Designing a minibinder against a DUF3892 family protein

The target was a DUF3892 family protein, or possibly one domain of it. Its binding site centred on a helix with an exposed, largely hydrophobic face, flanked by polar and positively charged residues.

Target sequence: MSKWPDYVITAVRYDGDTIERVRVYEGDGEQLTDRQTRSRTAVMLSLFVQRDYCTAYQDGNGEWRKGADVETVDVDGTTYIRTDGNDIASDDLGELPDF

Starting binder, 85 residues: SEKVPELFVQLLASPDIVEDDMGVVRDAASRVGKLMTSDKMKRKFAKALKKKARALGMDPKALMAMVGKGMDPKVKKEVEKYVAQ

Folding the sequences together gives this model.
């Protein structure tokens, strides 16, 4: 099946404990295309309408490797964006570069 | 229940949503449109969209045309009517 979900996050900018912006590619089967910048609210909206996201990292050869699935967690009525599923009141996409 | 369309309208209204995010907004509108069953929600969406267009310096009709491309045709037509008001 497809290697990539609908969208793939490759870099993140945080503002304190929450995402400000992410660098995103569109998953197109075996390729990543159409690099974009998305706000936190845009990612939340996209996840809300059931688009699938994962993180990705470049290996030593410059090839993209799939990281972790991106999910939401609710902590005391507030939604956070995380890759580890922990009920912690912060966003956390793991270790991704700045941009 | 119109919980889903109501949340969509709330997120659209966020100042965090900028012009570069309109592809995501269009994608969401196409999926949410057929769930927008009440006239009240269609008016709320139109109001939020007009306010967003003004904040972005865009013509509200042009923004609605862009965002509404994949929307249910009946809902799109009714929202367009309210955007024109």
């Amino acid at each position: 099946m497809s290697k990539w979900p609908d969208y793939v996050i490759t870099a993140v900018r945080y503002d304190g404990d929450t995402i400000e912006r992410v660098r995103v590619y569109e998953g197109d089967g075996e390729q990543l295309t159409d690099r974009q910048t998305r706000s936190r609210t845009a990612v939340m909206l996209s996840l809300f309408v059931q688009r699938d996201y994962c993180t990705a990292y470049q290996d030593g050869n410059g090839e993209w490797r799939k990281g972790a699935d991106v999910e939401t967690v609710d902590v005391d009525g507030t939604t956070y964006i995380r890759t580890d599923g922990n009920d912690i009141a912060s966003d956390d996409l793991g270790e991704l570069p700045d941009f | 229940s119109e919980k889903v369309p109501e949340l969509f309208v709330q997120l659209l209204a966020s100042p965090d949503i900028v012009e570069d995010d309109m592809g995501v907004v269009r994608d969401a509108a196409s999926r949410v449109g057929k769930l927008m069953t009440s006239d009240k929600m269609k008016r709320k969406f139109a109001k939020a969209l007009k306010k967003k267009a003004r904040a972005l310096g865009m013509d509200p009709k042009a923004l609605m045309a862009m965002v509404g491309k994949g929307m249910d045709p009946k809902v799109k037509k009714e929202v367009e009517k309210y955007v024109a008001q």

Every structure and outcome described here came from a computational prediction, and none was confirmed by experiment.

At the start, Val4, Leu7, Phe8 and Leu11 of binder helix 1 covered target Thr41, Leu45 and Phe48. In the following loop, binder Asp16 hydrogen-bonded to target Ser39 and Thr41. Along binder helix 2, Asp21 also bonded to target Ser39, Val24 and Ala28 lay against the target helix, Asp27 formed a salt bridge with target Arg51, and Arg31 bonded to the backbone of target Val49. Each candidate was made by mutating the best binder so far, called the reference, and was compared with it.

1. The candidate p.Val4Ile/p.Val24Ile/p.Arg31Lys was expected to be a weaker binder than the starting design, which remained the reference. Binder Ile24 added a contact with target Tyr7, but Ile4 only grazed target Phe48. Lys31 kept the positive charge yet lost the hydrogen bond to the target Val49 backbone, which may suit arginine's longer reach. The mutations came together, so their individual costs were unknown.

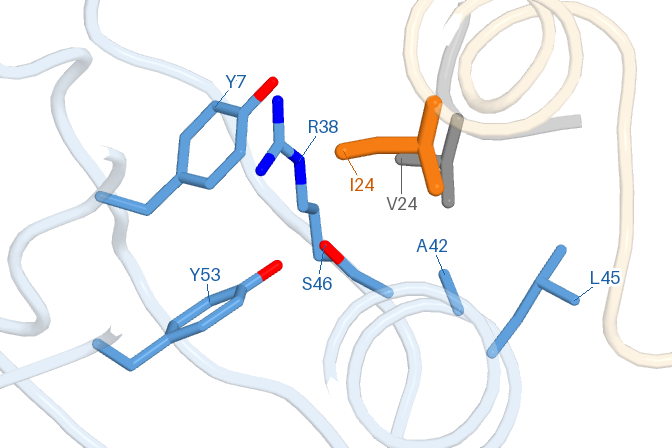
The p.Val24Ile site near target Tyr7, Arg38, Ala42 and Ser46, with the old side chain gray, the new one orange and target residues blue. Only one of the repeated predictions is pictured each time, with dashes for its possible hydrogen bonds; the discussion ignores those that don't recur across predictions.

2. With p.Glu6Ile/p.Val18Thr/p.Lys52Glu, a stronger binder was expected, and this became the reference. Binder positions 6 and 52 had no lasting contact with the target before or after, and loop residue Thr18 brushed target Arg21 as valine had. Binder Leu11 gained packing against target Phe48 while Val4 lost it. These contacts did not explain the improvement.

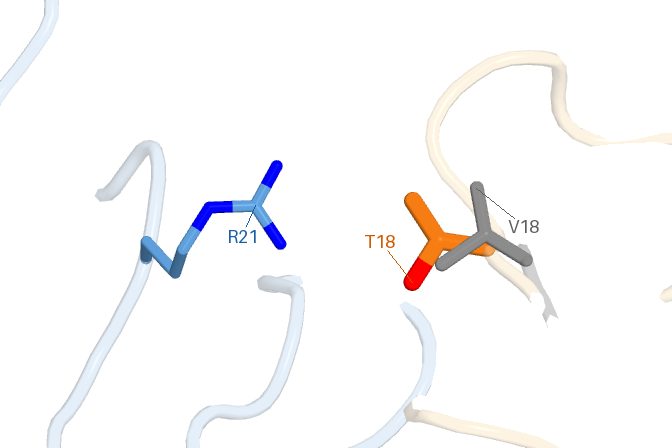
The p.Val18Thr mutation beside target Arg21.

3. Introducing p.Phe8Met/p.Leu11Val/p.Asp16Phe/p.Val24Asn gave what was expected to be a much weaker binder. It could not be placed reliably on the target. In the reference, binder Phe8 and Leu11 covered target Leu45, Asp16 hydrogen-bonded to target Thr41, and Val24 rested on target Arg38 and Ala42. Shrinking the helix 1 side chains while exchanging polar and nonpolar character at the other positions plausibly disturbed several parts of the interface.

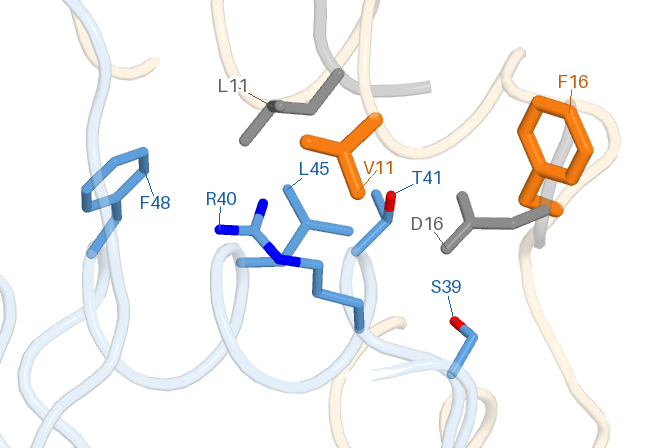
The p.Asp16Phe and p.Leu11Val mutations, overlaid on the reference pose, near target Ser39, Thr41, Leu45 and Phe48.

4. For p.Asp20Leu/p.Asp21Glu/p.Arg31Gln, all in helix 2, the expectation was much weaker binding. Binder Leu20 lost a marginal contact with target Thr37, whereas Glu21 preserved the hydrogen bonds to target Ser39. Gln31 still lay against target Val49 and Arg51 but made no backbone hydrogen bond. Removing a positive charge from beside target Arg51 apparently did not offset the other changes.

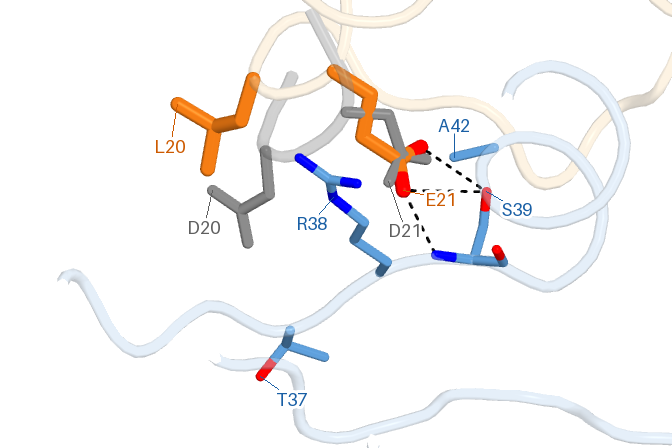
The p.Asp21Glu and p.Asp20Leu mutations with target Thr37, Arg38, Ser39 and Ala42.

5. The pair p.Val25Asn/p.Asp27Gln was expected to weaken binding greatly, and no dependable bound arrangement emerged. In binder helix 2, Val25 had only skimmed target Leu45, while Asp27 had paired with target Arg51. Neutral glutamine cannot form that salt bridge, a likely cost, although a polar residue at position 25 might also have unsettled the binder's fold.

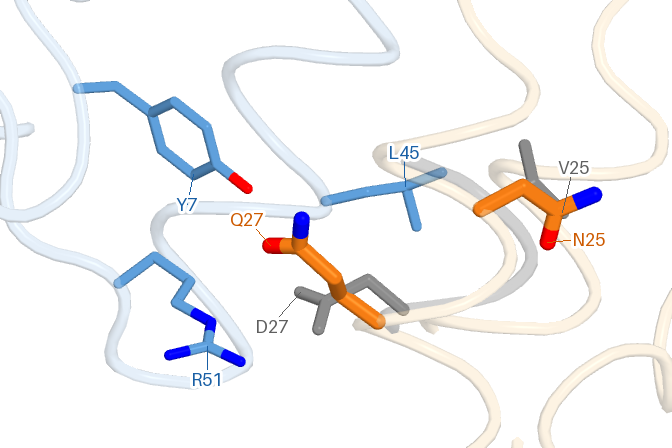
The p.Asp27Gln and p.Val25Asn mutations, superimposed on the reference pose, with target Tyr7, Leu45 and Arg51.

6. The candidate carrying p.Asp21Pro/p.Arg31Pro was expected to be a far weaker binder. Pro21 lost the hydrogen bonds to target Ser39, and Pro31 retained only packing against target Val49. The binder shifted, bringing its Lys3 to target Thr79 but pulling its Leu11 off the target helix. Proline lacks a backbone amide hydrogen, so it may also have strained helix 2.

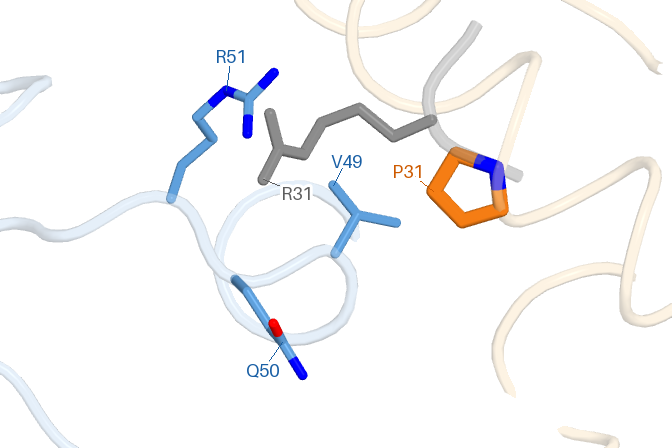
The p.Arg31Pro mutation next to target Val49, Gln50 and Arg51.

7. Much weaker binding was expected from p.Asp16Ala/p.Asp21His, whose position on the target was uncertain. The two binder aspartates had supplied hydrogen bonds to target Ser39 and Thr41 at the start of the target helix, a setting that generally suits carboxylates. Removing both probably deprived this end of the interface of its polar anchorage.

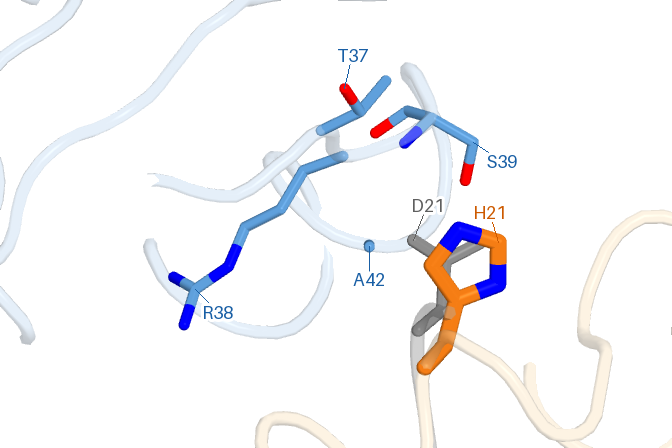
The p.Asp21His mutation with target Thr37, Arg38, Ser39 and Ala42.

8. With p.Val4Lys/p.Lys69Glu/p.Glu78Lys, the candidate was expected to bind about as well as the reference, which was retained. Binder Lys4 packed against target Phe48 and hydrogen-bonded to its backbone, where valine had made only glancing contact. Positions 69 and 78, in binder helices 4 and 5, stayed out of the interface. The added hydrogen bond thus came with no evident net benefit.

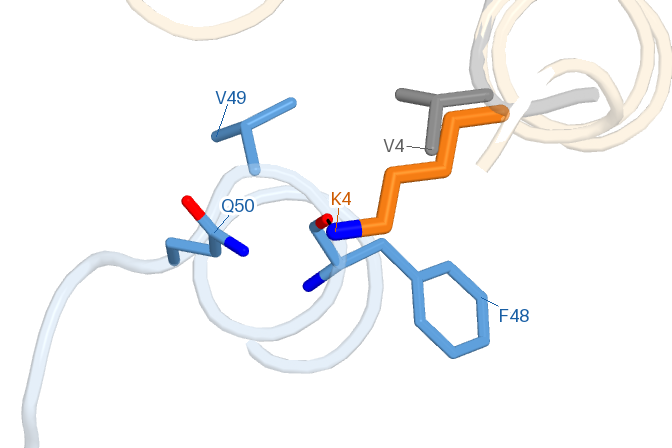
The p.Val4Lys mutation beside target Phe48, Val49 and Gln50.

9. The mutations p.Ser14Asn/p.Ala28Leu were expected to yield a much weaker binder. In the binder loop, Asn14 lost serine's contact with target Thr41. Leu28 reached target Leu45 as well as Val49, but the binder moved, and its Leu11 left target Leu45 and Phe48. The extra bulk at position 28 may have displaced it, though the loop mutation could also have been responsible.

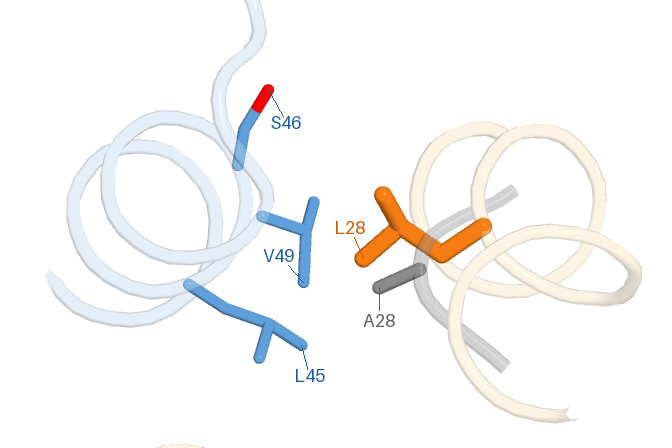
The p.Ala28Leu mutation near target Leu45, Ser46 and Val49.

10. A far weaker binder was expected with p.Asp16Ser/p.Ile17Gln/p.Asp27Ile/p.Ala28Ile, and no trustworthy complex was obtained. Binder Asp16 and Ile17 had both engaged target Thr41, through hydrogen bonds and packing respectively. Ile27 could not replace the salt bridge to target Arg51, and Ile28 put a branched side chain where alanine had fitted against target Val49. Any of these changes could have contributed.

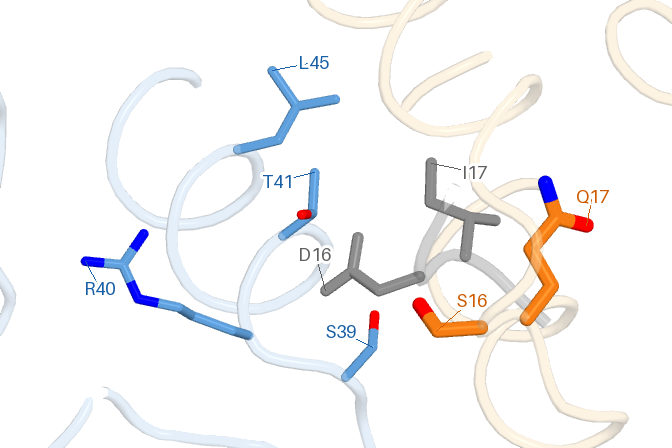
The p.Asp16Ser and p.Ile17Gln mutations with target Ser39, Arg40, Thr41 and Leu45.

11. The candidate p.Phe8Asn/p.Val24Leu was expected to bind much more weakly, and its placement was unresolved. Binder Phe8 had lain against target Leu45, a hydrophobic partner poorly matched by small, polar asparagine. Leu24 remained nonpolar but may have been too long for valine's place against target Arg38 and Ala42.

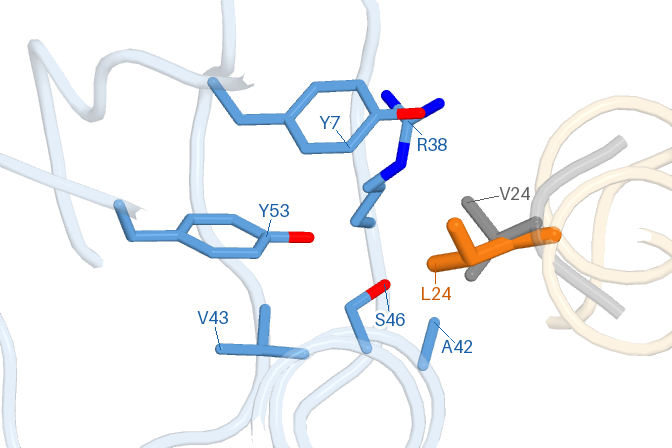
The p.Val24Leu mutation among target Tyr7, Arg38, Ala42 and Ser46.

12. The combination p.Glu19Pro/p.Asp21Ser/p.Met41Gln/p.Lys69Glu was expected to be a stronger binder and became the reference. Ser21 gave up the hydrogen bonds to target Ser39, and the other mutated positions made no persistent target contact before or after. The binder shifted: its Lys3 and Val4 settled against target Phe48, which Leu11 left, and Lys3 hydrogen-bonded to target Thr79. Proline is often well accommodated at the start of a helix, so Pro19 might have favored this arrangement, but no mutation was isolated as the cause.

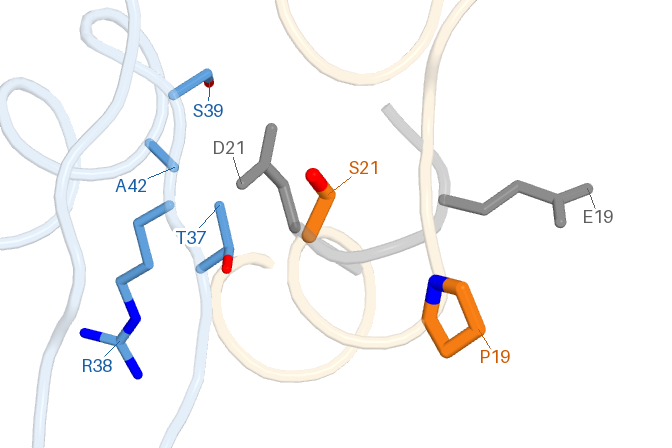
The p.Asp21Ser and p.Glu19Pro mutations with target Thr37, Arg38, Ser39 and Ala42.

13. For p.Val4Asn/p.Leu7Tyr/p.Asp27His/p.Leu35Phe, far weaker binding was expected, with no well-defined binding mode. In the reference, binder Val4 and Leu7 together covered target Met44, Leu45, Phe48 and Val49, and Leu35 met target Val49 and Gln50. More polar or bulkier replacements probably fitted this surface poorly, while His27 lacked the negative charge that had paired with target Arg51.

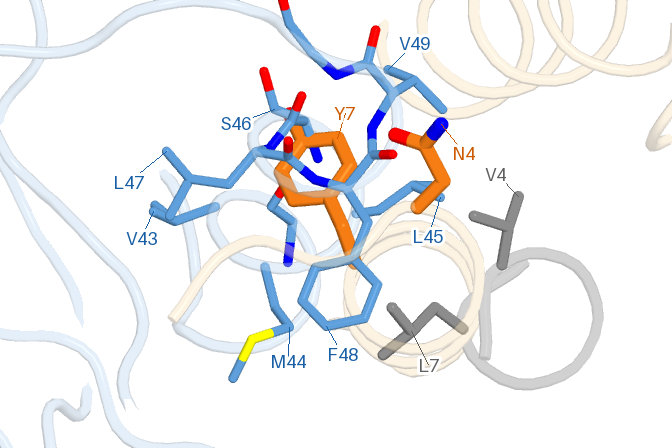
The p.Leu7Tyr and p.Val4Asn mutations, overlaid on the reference pose, near target Met44, Leu45, Phe48 and Val49.

14. With p.Phe8Ile/p.Val24Asp, the design was expected to be a much weaker binder. Asp24 formed salt bridges with target Arg38 and Arg51 and a hydrogen bond to target Ser46. However, the binder was repositioned, Ile8 lacked phenylalanine's packing against target Leu45, and Leu11 left target Thr41. The new charge pairs may not have repaid the lost packing and the cost of stripping water from a carboxylate.

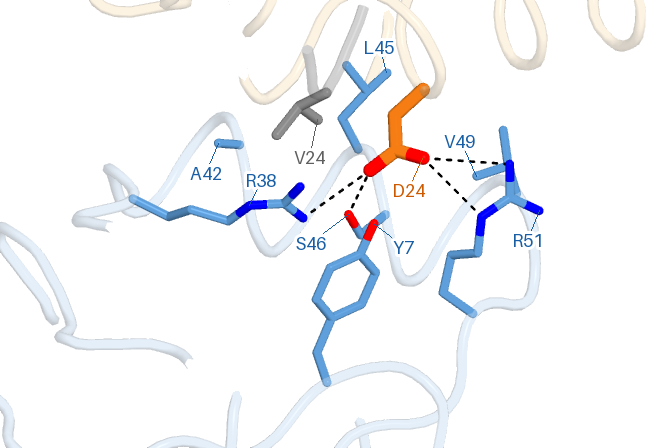
The p.Val24Asp mutation with target Arg38, Leu45, Ser46, Val49 and Arg51.

15. Binding was expected to be far weaker after p.Lys3Trp/p.Leu11Glu/p.Asp27Gln/p.Arg31Tyr, and the complex could not be modelled with confidence. Glu11 introduced a charge where binder leucine had rested on target Thr41 and Ala42. The other mutations replaced the side chains that had bonded to target Thr79, Arg51 and Val49, so the damage may have had several sources.

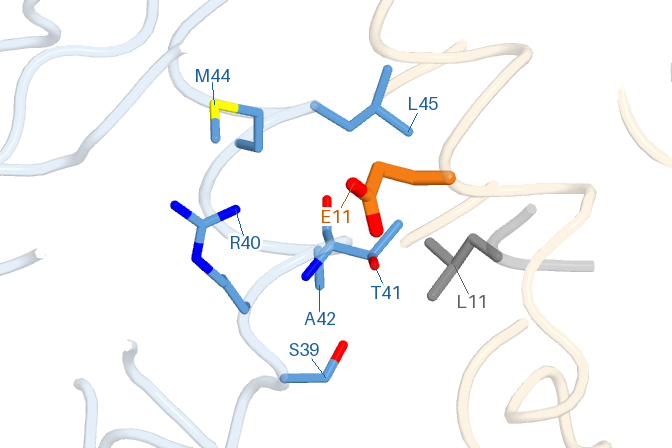
The p.Leu11Glu mutation, superimposed on the reference pose, near target Thr41, Ala42, Met44 and Leu45.

16. The candidate p.Ile17Gly/p.Ser21Asp was expected to be a much stronger binder and became the reference. Restored Asp21 again hydrogen-bonded to the side chain and backbone of target Ser39 and touched target Ala42. Gly17 lightly contacted target Arg21, where isoleucine had lacked a steady partner, and binder Lys3 gained a salt bridge with target Asp74. The recovered bonds probably helped, and glycine may have let the loop adjust, but the two effects were not separated.

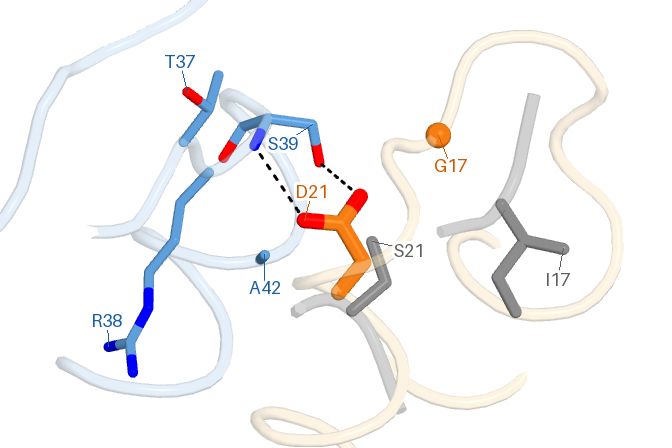
The p.Ser21Asp and p.Ile17Gly mutations with target Thr37, Arg38, Ser39 and Ala42.

Candidate 16 was the best design overall. Its interface was predicted with confidence, and it was expected to be a far stronger binder than the start. It carried p.Glu6Ile/p.Ile17Gly/p.Val18Thr/p.Glu19Pro/p.Met41Gln/p.Lys52Glu/p.Lys69Glu, with position 21 returned to aspartate.

Final sequence: SEKVPILFVQLLASPDGTPDDMGVVRDAASRVGKLMTSDKQKRKFAKALKKEARALGMDPKALMAMVGEGMDPKVKKEVEKYVAQ

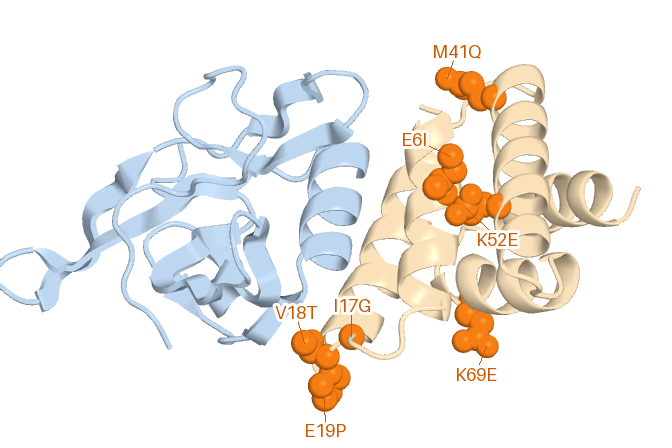
The whole final complex, with the target pale blue, the binder pale orange and side chains that differ from the start as orange spheres.

The predictions favored a binder that covered the target helix with nonpolar side chains. Binder Val4, Leu7, Phe8 and Leu11 supplied these from helix 1, and compact Val24 and Ala28, together with Leu35, from helix 2. Polar contacts framed this patch: binder Asp21 with target Ser39, Asp27 with target Arg51, Arg31 with the target Val49 backbone, and Lys3 with target Asp74 and Thr79. The favored connection between the helices contained Gly17, Thr18 and Pro19. Around it, the binder Asp16 backbone bonded to target Arg21, while binder Thr18 and Asp20 bonded to the target Thr37 backbone.

The predictions disfavored combinations that made binder positions 8 or 11 smaller or polar, enlarged 24 or 28, made 24 polar, removed the negative charge at 27, or replaced Asp16 or Arg31. Because mutations always came in groups, these preferences remained inferences. Overall, the predictions favored keeping the hydrophobic face and its flanking polar bonds intact while varying the loop and positions outside the interface.